# Side-chain swaps in a nanobody designed against a PapB/FocB family regulator

The target was a PapB/FocB family transcriptional regulator of fimbrial expression from Enterobacteriaceae, and the starting design was a 118-residue nanobody (VHH). All structures and binding changes described here are computational predictions, not experimental observations. Residues are numbered sequentially along each chain, not by an antibody scheme.

Target sequence: MSSLLNGGKMFLHLRPGEVSDEMFYSLIDLSSIRSEKVVNALRDHFVESKRRVDVCSKYNVNPGYLSIKIKELQGINSKAINYYQHYNQKMGVTKIS

Starting design: EVQLQESGGGLVQAGGSLRLSCAASGSNFSDYEMGWYRQAPGKQREVVAVIDNDEIPSYVDSVKGRFTISRDNAKNTVYLQMNSLKPEDTAVYYCNVESADDGSEEEWGKGTLVTVSS

Predicted complex (target, then binder):
Amino acid sequence: MSSLLNGGKMFLHLRPGEVSDEMFYSLIDLSSIRSEKVVNALRDHFVESKRRVDVCSKYNVNPGYLSIKIKELQGINSKAINYYQHYNQKMGVTKIS
Amino acid sequence: EVQLQESGGGLVQAGGSLRLSCAASGSNFSDYEMGWYRQAPGKQREVVAVIDNDEIPSYVDSVKGRFTISRDNAKNTVYLQMNSLKPEDTAVYYCNVESADDGSEEEWGKGTLVTVSS
Repeated sequence: MSSLLNGGKMFLHLRPGEVSDEMFYSLIDLSSIRSEKVVNALRDHFVESKRRVDVCSKYNVNPGYLSIKIKELQGINSKAINYYQHYNQKMGVTKIS
Repeated sequence: EVQLQESGGGLVQAGGSLRLSCAASGSNFSDYEMGWYRQAPGKQREVVAVIDNDEIPSYVDSVKGRFTISRDNAKNTVYLQMNSLKPEDTAVYYCNVESADDGSEEEWGKGTLVTVSS
């Protein structure tokens, strides 16, 4: 039995290892996250698929703090997808007829 | 597997306090991060506070100094003490557990409503 994801829509979340550098830094730019060690830990987690415990050890980042920042980026991603869906409804390819 | 039961929600005046509880059941809780999230009407669910498997708490800025998360391993329970409540704290509050290593094996409670009147 699995839970649906937080953020309102099924399966719309960032998976570690499936995030490109370009996607990652775009999300960081939309966030308030600026600490170099926190950004590096988040990148290793999302882009390189490193475990949270390993990135916290490597960059000396508090695990609970990292967890909140991961969730912040997930929330930003969810909002961006929602915005894009509305953008598509108004201006997308389905309006070509 | 892990099952979650929340309690302690209700109606409270602004400036008041509530204590939420979430009893978790299952095998081993020492490896789990526990947390509280909230969802206001028309908004997406957002994290409020987490407490990691080393029992170190962390909070979003909007609740720092007002909310305290704690856990009691003997009772397999996580708590959220909410003080100095404001109308913007009105939401359904959800308890959550997940693996501290990678955030997998996520489980959610059914939620408890907190309403803060002005």

The nanobody lay along a target helix. Val50 and Ser58 of CDR2 rested against target Gly64 and Ile68, and Ser58 also hydrogen-bonded to the backbone of target Tyr65. Framework residues Tyr37 and Val47 flanked target Lys71, while Gln44 reached target Gly75, Ser78 and Lys79.

Acidic binder residues met the target's positive charges. Glu33 of CDR1 formed a salt bridge with Lys71 and a hydrogen bond with Ser67. In CDR3, Glu98 paired with Arg52 and Lys71, Asp101 paired with Arg51, and the backbones of Ser99 and Asp101 hydrogen-bonded to Arg52.

Each candidate was built on the current lead, meaning the best design up to that point, and compared with it.

## CDR3 and CDR2 at the target's arginines and helix

Applied to the starting design, glycine in place of Ser99 together with phenylalanine in place of Gly103 was predicted to be detrimental to binding. Ser99 had bonded to target Arg52 through its backbone, and Gly103 had only grazed that residue. The candidate could not be placed reliably on the target. Added flexibility at 99 or added bulk at 103 may have disturbed CDR3.

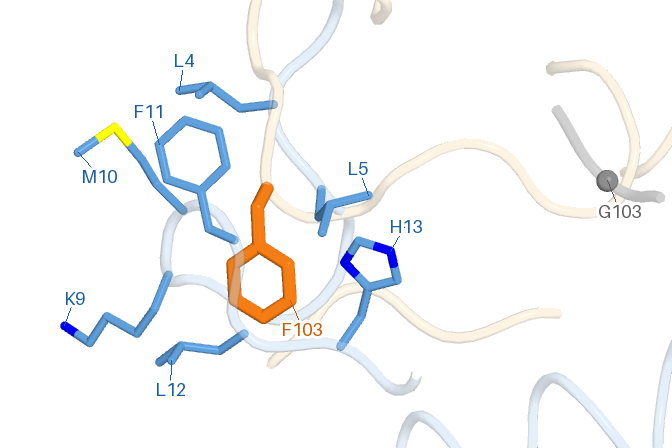
Phenylalanine in place of Gly103, laid onto the earlier pose near target Phe11, Leu12 and His13, with the old side chain gray, the new one orange and target residues blue. The close-ups each come from a single predicted structure, whose polar contacts are dashed; only those that persist from model to model count as bonds in the text.

With aspartate in place of Asn53 and proline in place of Gly103, predicted affinity was about the same, and the lead was retained. Neither residue at 53 held a stable contact, and proline brushed target Arg52 as glycine had. The binder moved, and Asp101 lost its salt bridge to target Arg51 and its backbone bond to Arg52, which suggests that these were dispensable here.

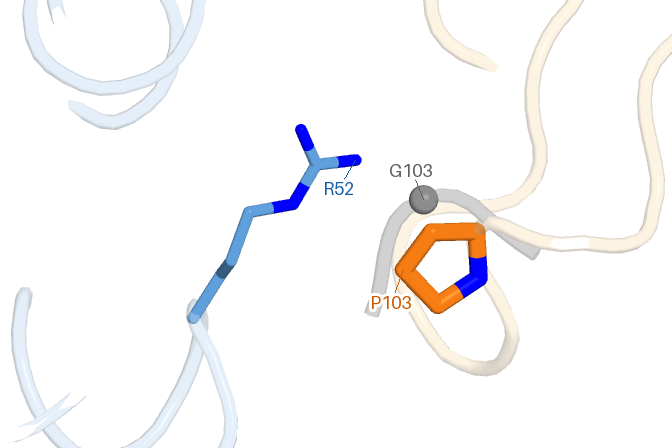
Proline in place of Gly103, with target Arg52.

Aspartate in place of Ser58, combined with arginine in place of Asp101, was expected to lower affinity greatly. No dependable binding geometry emerged. The first swap put a charge where serine had met target Gly64 and Ile68, and the second put a positive side chain where aspartate had paired with target Arg51. Either could have been responsible.

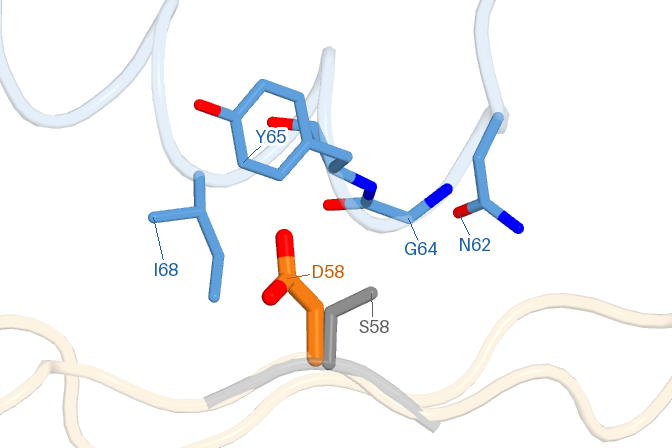
Aspartate in place of Ser58, laid onto the earlier pose beside target Gly64, Tyr65 and Ile68.

For leucine in place of Val50, the prediction was weaker binding. Valine had fitted against target Gly64 and Ile68, whereas the leucine candidate had no well-defined placement. Both residues are hydrophobic, so this single swap pointed to shape: the longer side chain probably did not fit so close to the helix.

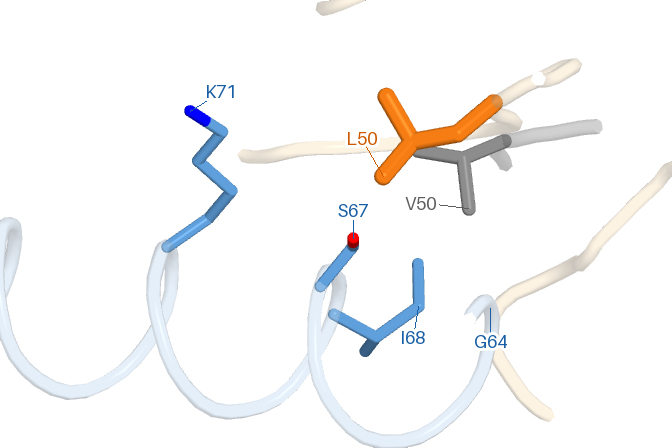
Leucine in place of Val50, with target Gly64, Ser67, Ile68 and Lys71.

The candidate with alanine in place of Gly103 and proline in place of Glu106 showed greatly reduced binding in the model. The original residues had only skimmed target Arg52 and Ser3, respectively, and the new complex was too uncertain to interpret. Such light contacts do not explain the loss, although proline may have constrained the end of CDR3 unfavorably.

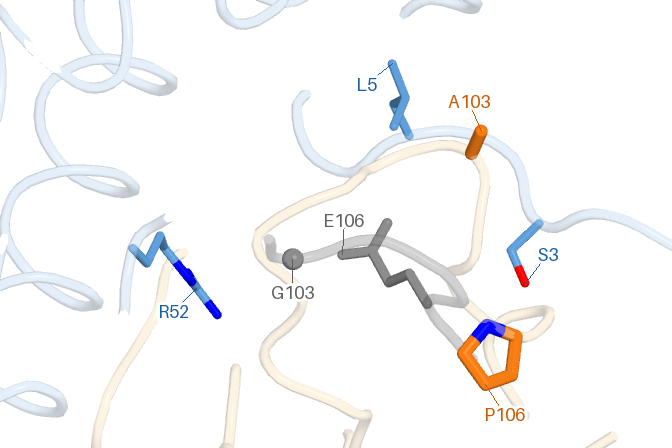
Proline in place of Glu106 and alanine in place of Gly103, laid onto the earlier pose near target Ser3, Leu5 and Arg52.

Glycine in place of both Ser58 and Ser104 was predicted to be highly beneficial for binding, and this candidate became the current lead. Position 58 gave up its hydrogen bond and kept only light contact with target Gly64, Tyr65 and Ile68. Position 104 had no stable contact before or after. The binder settled differently, with Glu33 gaining a salt bridge to target Arg52, while Val50 left target Gly64 and Asp101 lost its bonds to target Arg51 and Arg52. Removing side chains may have allowed a better overall fit, but neither swap could be credited alone.

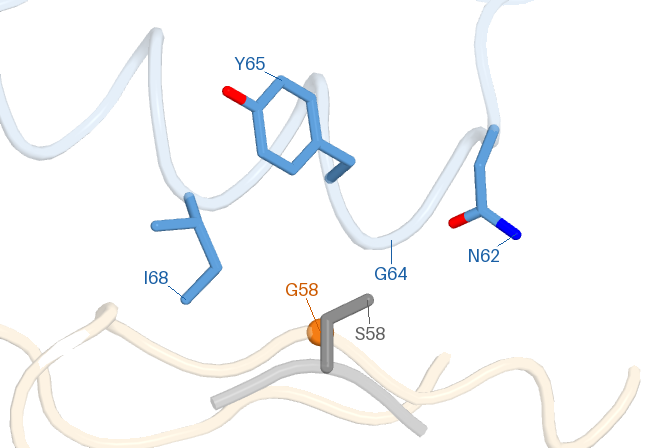
Glycine in place of Ser58, with target Asn62, Gly64, Tyr65 and Ile68.

After asparagine was put in place of Tyr59 and glutamate in place of Gly103, predicted affinity was much lower. Asparagine skirted target Ile68 as tyrosine had, position 103 had no lasting contact in either form, and Val50 regained contact with target Gly64. These small differences did not account for the decline.

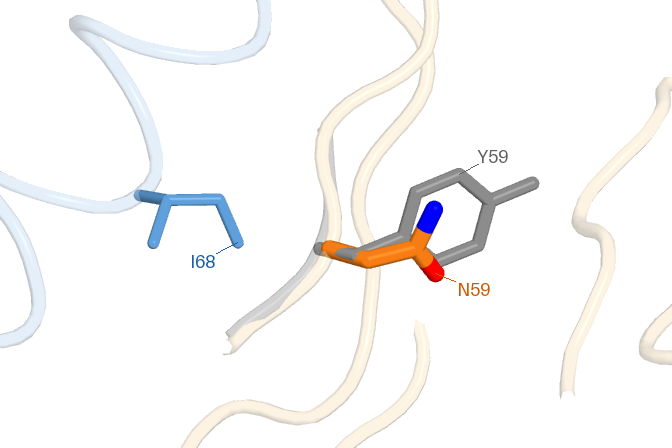
Asparagine in place of Tyr59, with target Ile68.

Threonine in place of Val50, together with glutamate in place of Asp102, was expected to raise affinity, and both swaps were carried into a new lead. Valine had lain against target Ile68 and Lys71. In a shifted pose, threonine kept the Lys71 contact and added a hydrogen bond to target Ser67. Position 102 lost a marginal contact with target Pro16. Threonine offers a hydroxyl on a valine-sized frame, making it a plausible source of the gain, though it was not tested alone.

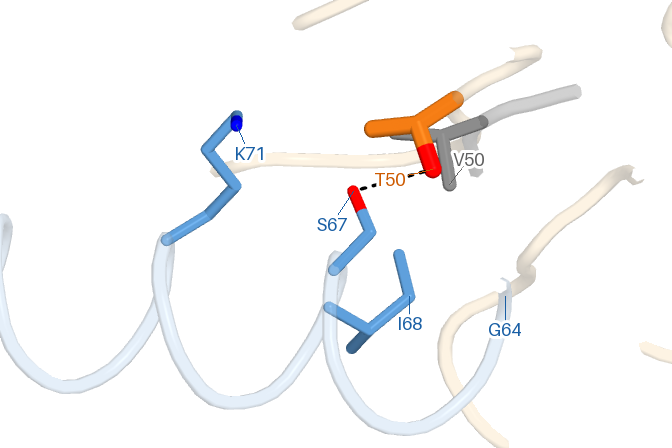
Threonine in place of Val50, with target Gly64, Ser67, Ile68 and Lys71.

## The CDR loops and the target's N-terminal region

For serine in place of Gly58 with aspartate in place of Gly104, the computed verdict was much weaker binding. In the current lead, Gly58 lay lightly against target Gly64 and Ile68, and the Gly104 backbone now hydrogen-bonded to target His13. The candidate found no convincing position, consistent with a preference for glycine at one or both sites.

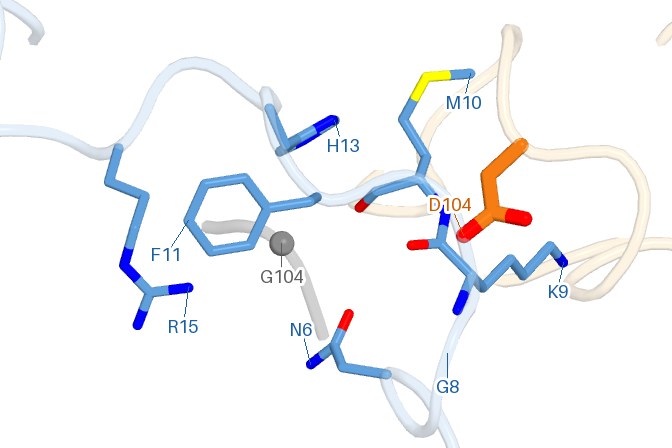
Aspartate in place of Gly104, laid onto the earlier pose near target Asn6, Phe11, His13 and Arg15.

The candidate carrying alanine in place of Pro57 and glycine in place of Glu106 showed reduced predicted binding. Alanine kept proline's faint contact with target Gly64 but not the one with Asn62, and glycine lost glutamate's slight contacts with target Asn6 and His13. Both swaps also add backbone freedom, which may have mattered more than these weak contacts.

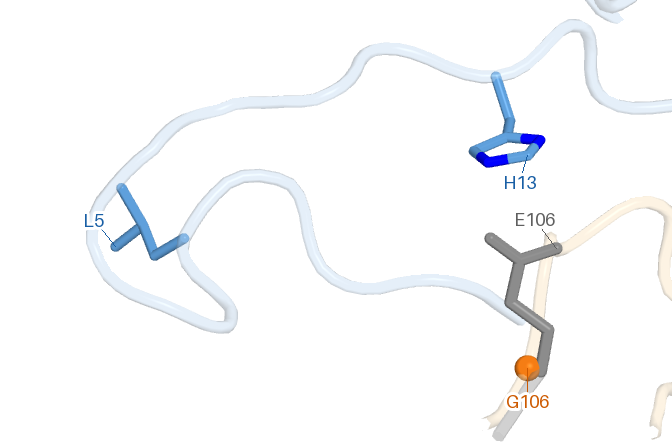
Glycine in place of Glu106, with target Leu5 and His13.

Applied to the current lead, isoleucine in place of Ser27 with proline in place of Asp101 was predicted to be strongly detrimental. Ser27, in CDR1, had no regular target partner, whereas Asp101 now leaned on target Arg51 and hydrogen-bonded to the Arg52 backbone. No reliable complex was obtained. Proline was the likelier cause, since it removes both the carboxylate and the backbone NH beside these arginines.

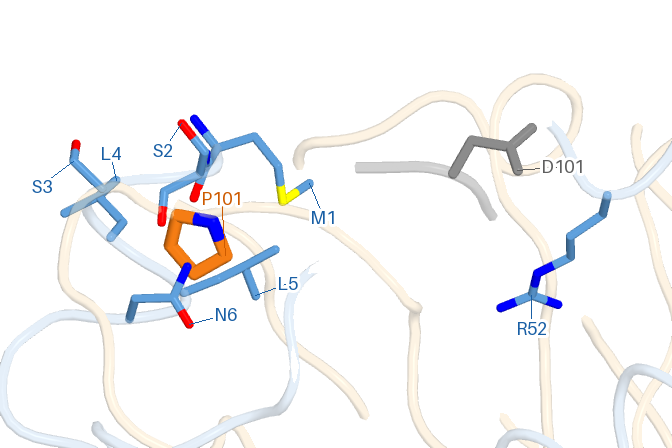
Proline in place of Asp101, laid onto the earlier pose near target Met1 to Asn6 and Arg52.

With tryptophan in place of Ser27 and threonine in place of Ser99, modelled affinity was essentially unchanged, and neither swap was kept. Neither position engaged the target consistently before or after, which probably explains why even tryptophan was tolerated.

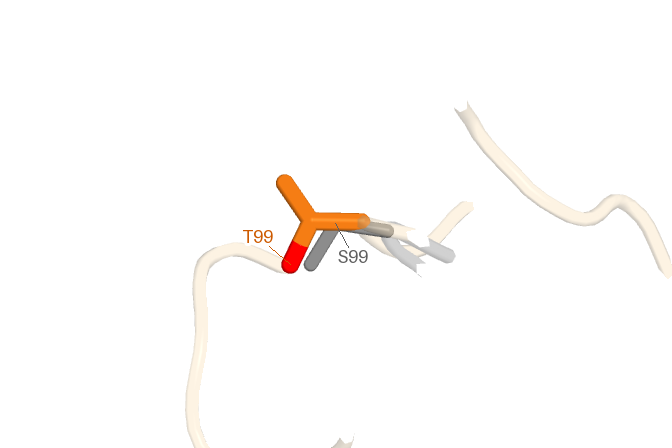
Threonine in place of Ser99, with no target residue close enough to be drawn.

Leucine in place of Gly104 was expected to lower affinity sharply. Leucine made side-chain contact with target His13 and Arg15, but the backbone bond to His13 disappeared. The binder also moved, so that Ala100 no longer rested on target Arg52 and Asp101 lost its bond to that residue's backbone. The new hydrophobic contact apparently came at the expense of the rest of the loop.

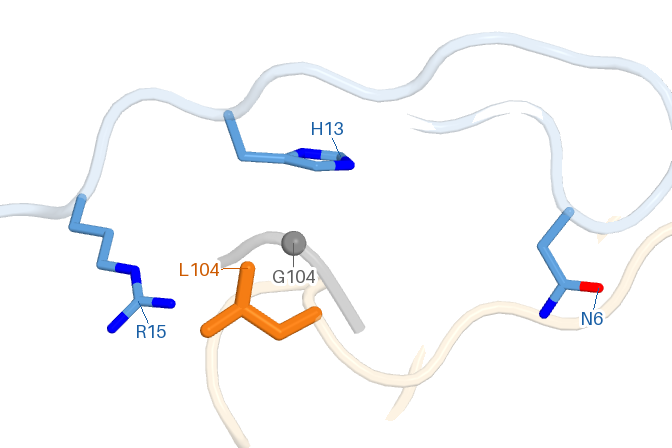
Leucine in place of Gly104, with target Asn6, His13 and Arg15.

## The helix face and the area around target Arg52

For glycine in place of Tyr59, the prediction was a large loss of binding. Tyrosine had made only glancing contact with target Ile68, yet without it the binder could not be positioned with any certainty. Tyrosine here commonly helps support the nanobody fold beside CDR2, so the effect may have been indirect.

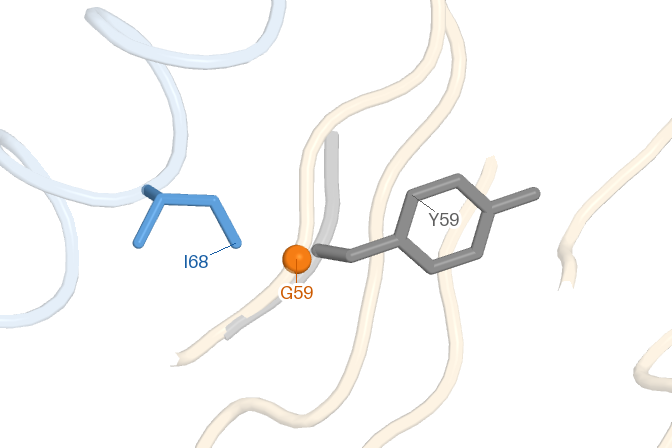
Glycine in place of Tyr59, with target Ile68.

The candidate with leucine in place of Thr50 and tyrosine in place of Ala100 showed far poorer computed binding. Threonine had engaged target Ser67 and Lys71, and alanine had touched target Arg52 and bonded to it through the backbone. The new arrangement was unresolved. Because leucine at 50 had already been unfavorable alone, the result said little about tyrosine.

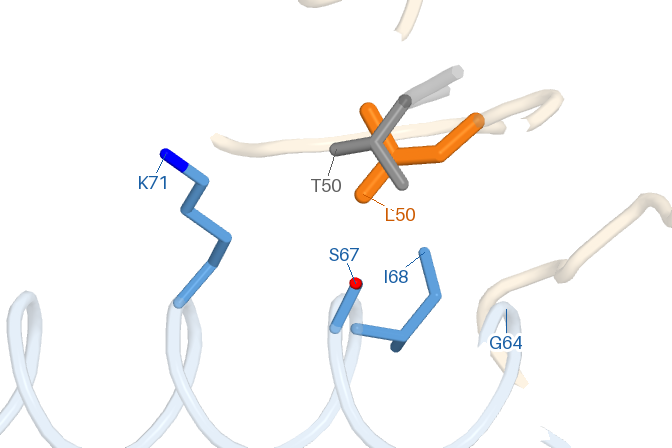
Leucine in place of Thr50, with target Gly64, Ser67, Ile68 and Lys71.

On its own, isoleucine in place of Ala100 was predicted to be beneficial, and this candidate became the current lead. The backbone hydrogen bond to target Arg52 was lost, but isoleucine stayed against that residue and neighboring Asp101 gained contact with it. Arginine has a long aliphatic stem, which a larger hydrophobic side chain may cover better than alanine does.

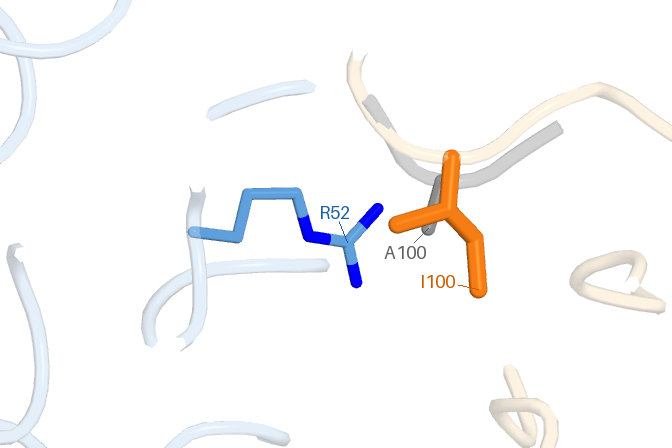
Isoleucine in place of Ala100, with target Arg52.

With glycine in place of Thr50 and leucine in place of Tyr59, predicted affinity fell steeply. No credible docking was found. Glycine removed the side chain that had met target Ser67 and Lys71, and leucine replaced the aromatic ring at the edge of target Ile68. The two effects could not be separated.

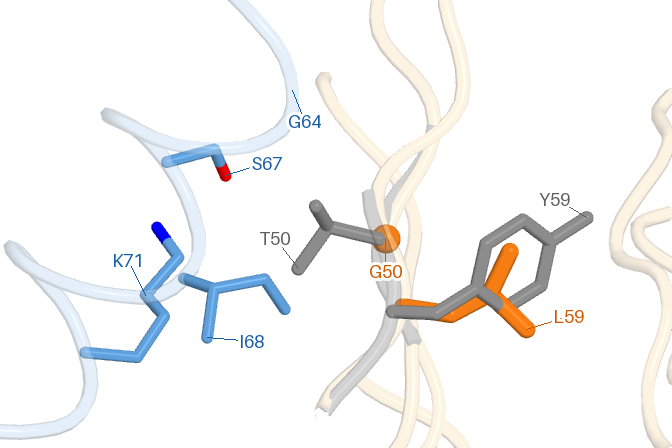
Glycine in place of Thr50 and leucine in place of Tyr59, laid onto the earlier pose beside target Gly64, Ser67, Ile68 and Lys71.

Lysine in place of Gly58, along with isoleucine in place of Glu106, was expected to lower affinity markedly. Gly58 had just reached target Gly64 and Ile68, and Glu106 by now lay against target His13 and hydrogen-bonded to it. The candidate's placement was unreliable. Lysine may have crowded the helix, and an isoleucine side chain cannot form that hydrogen bond.

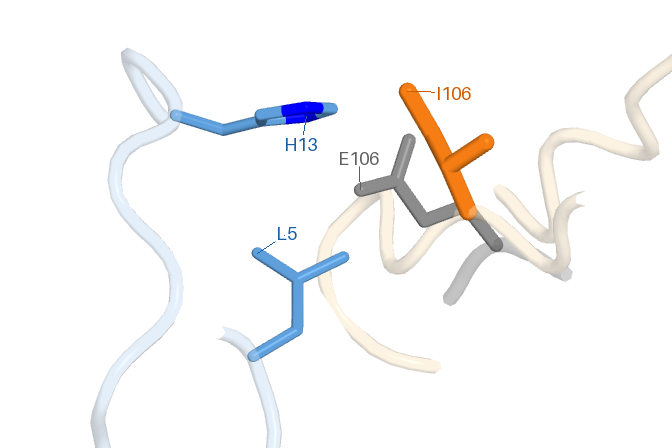
Isoleucine in place of Glu106, laid onto the earlier pose near target Leu5 and His13.

## The resulting interface

The best design overall was the candidate that introduced Ile100, which also carried Thr50, Gly58, Glu102 and Gly104. It was predicted to bind far better than the starting design, and its interface was modelled with confidence.

Final design: EVQLQESGGGLVQAGGSLRLSCAASGSNFSDYEMGWYRQAPGKQREVVATIDNDEIPGYVDSVKGRFTISRDNAKNTVYLQMNSLKPEDTAVYYCNVESIDEGGEEEWGKGTLVTVSS

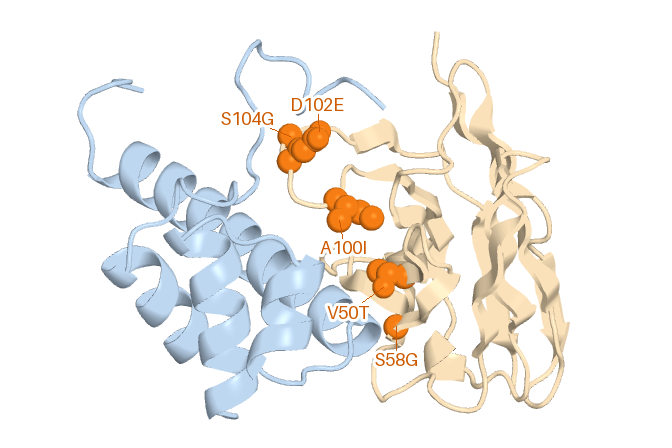
The whole final complex, with the target pale blue, the binder pale orange and the side chains that differ from the start as orange spheres.

The predictions favored acidic side chains facing the target's basic residues. Binder Glu33 paired with Arg52 and Lys71 and hydrogen-bonded to Ser67, and Glu98 paired with Lys71. In the framework, Val47 and Val60 covered target Ile68, Gln44 met Gly75 and Lys79, and Trp108 met Met1. None of these binder positions was varied, so their importance rests on contacts alone.

Against the helix, the predictions favored a compact, branched residue at binder position 50, preferably threonine for its bond to target Ser67, along with glycine at 58 and tyrosine at 59. In CDR3, they favored isoleucine at 100 and aspartate at 101 beside target Arg52, and glycine at 104 and glutamate at 106 near target His13. The evidence for 58, 101 and 106, and for threonine over valine at 50, came only from paired swaps.

The clearest swaps to avoid were leucine at 50 or 104 and glycine at 59, each predicted to weaken binding on its own. Charged residues at 58 and arginine or proline at 101 appeared only in unfavorable pairs and also warrant caution.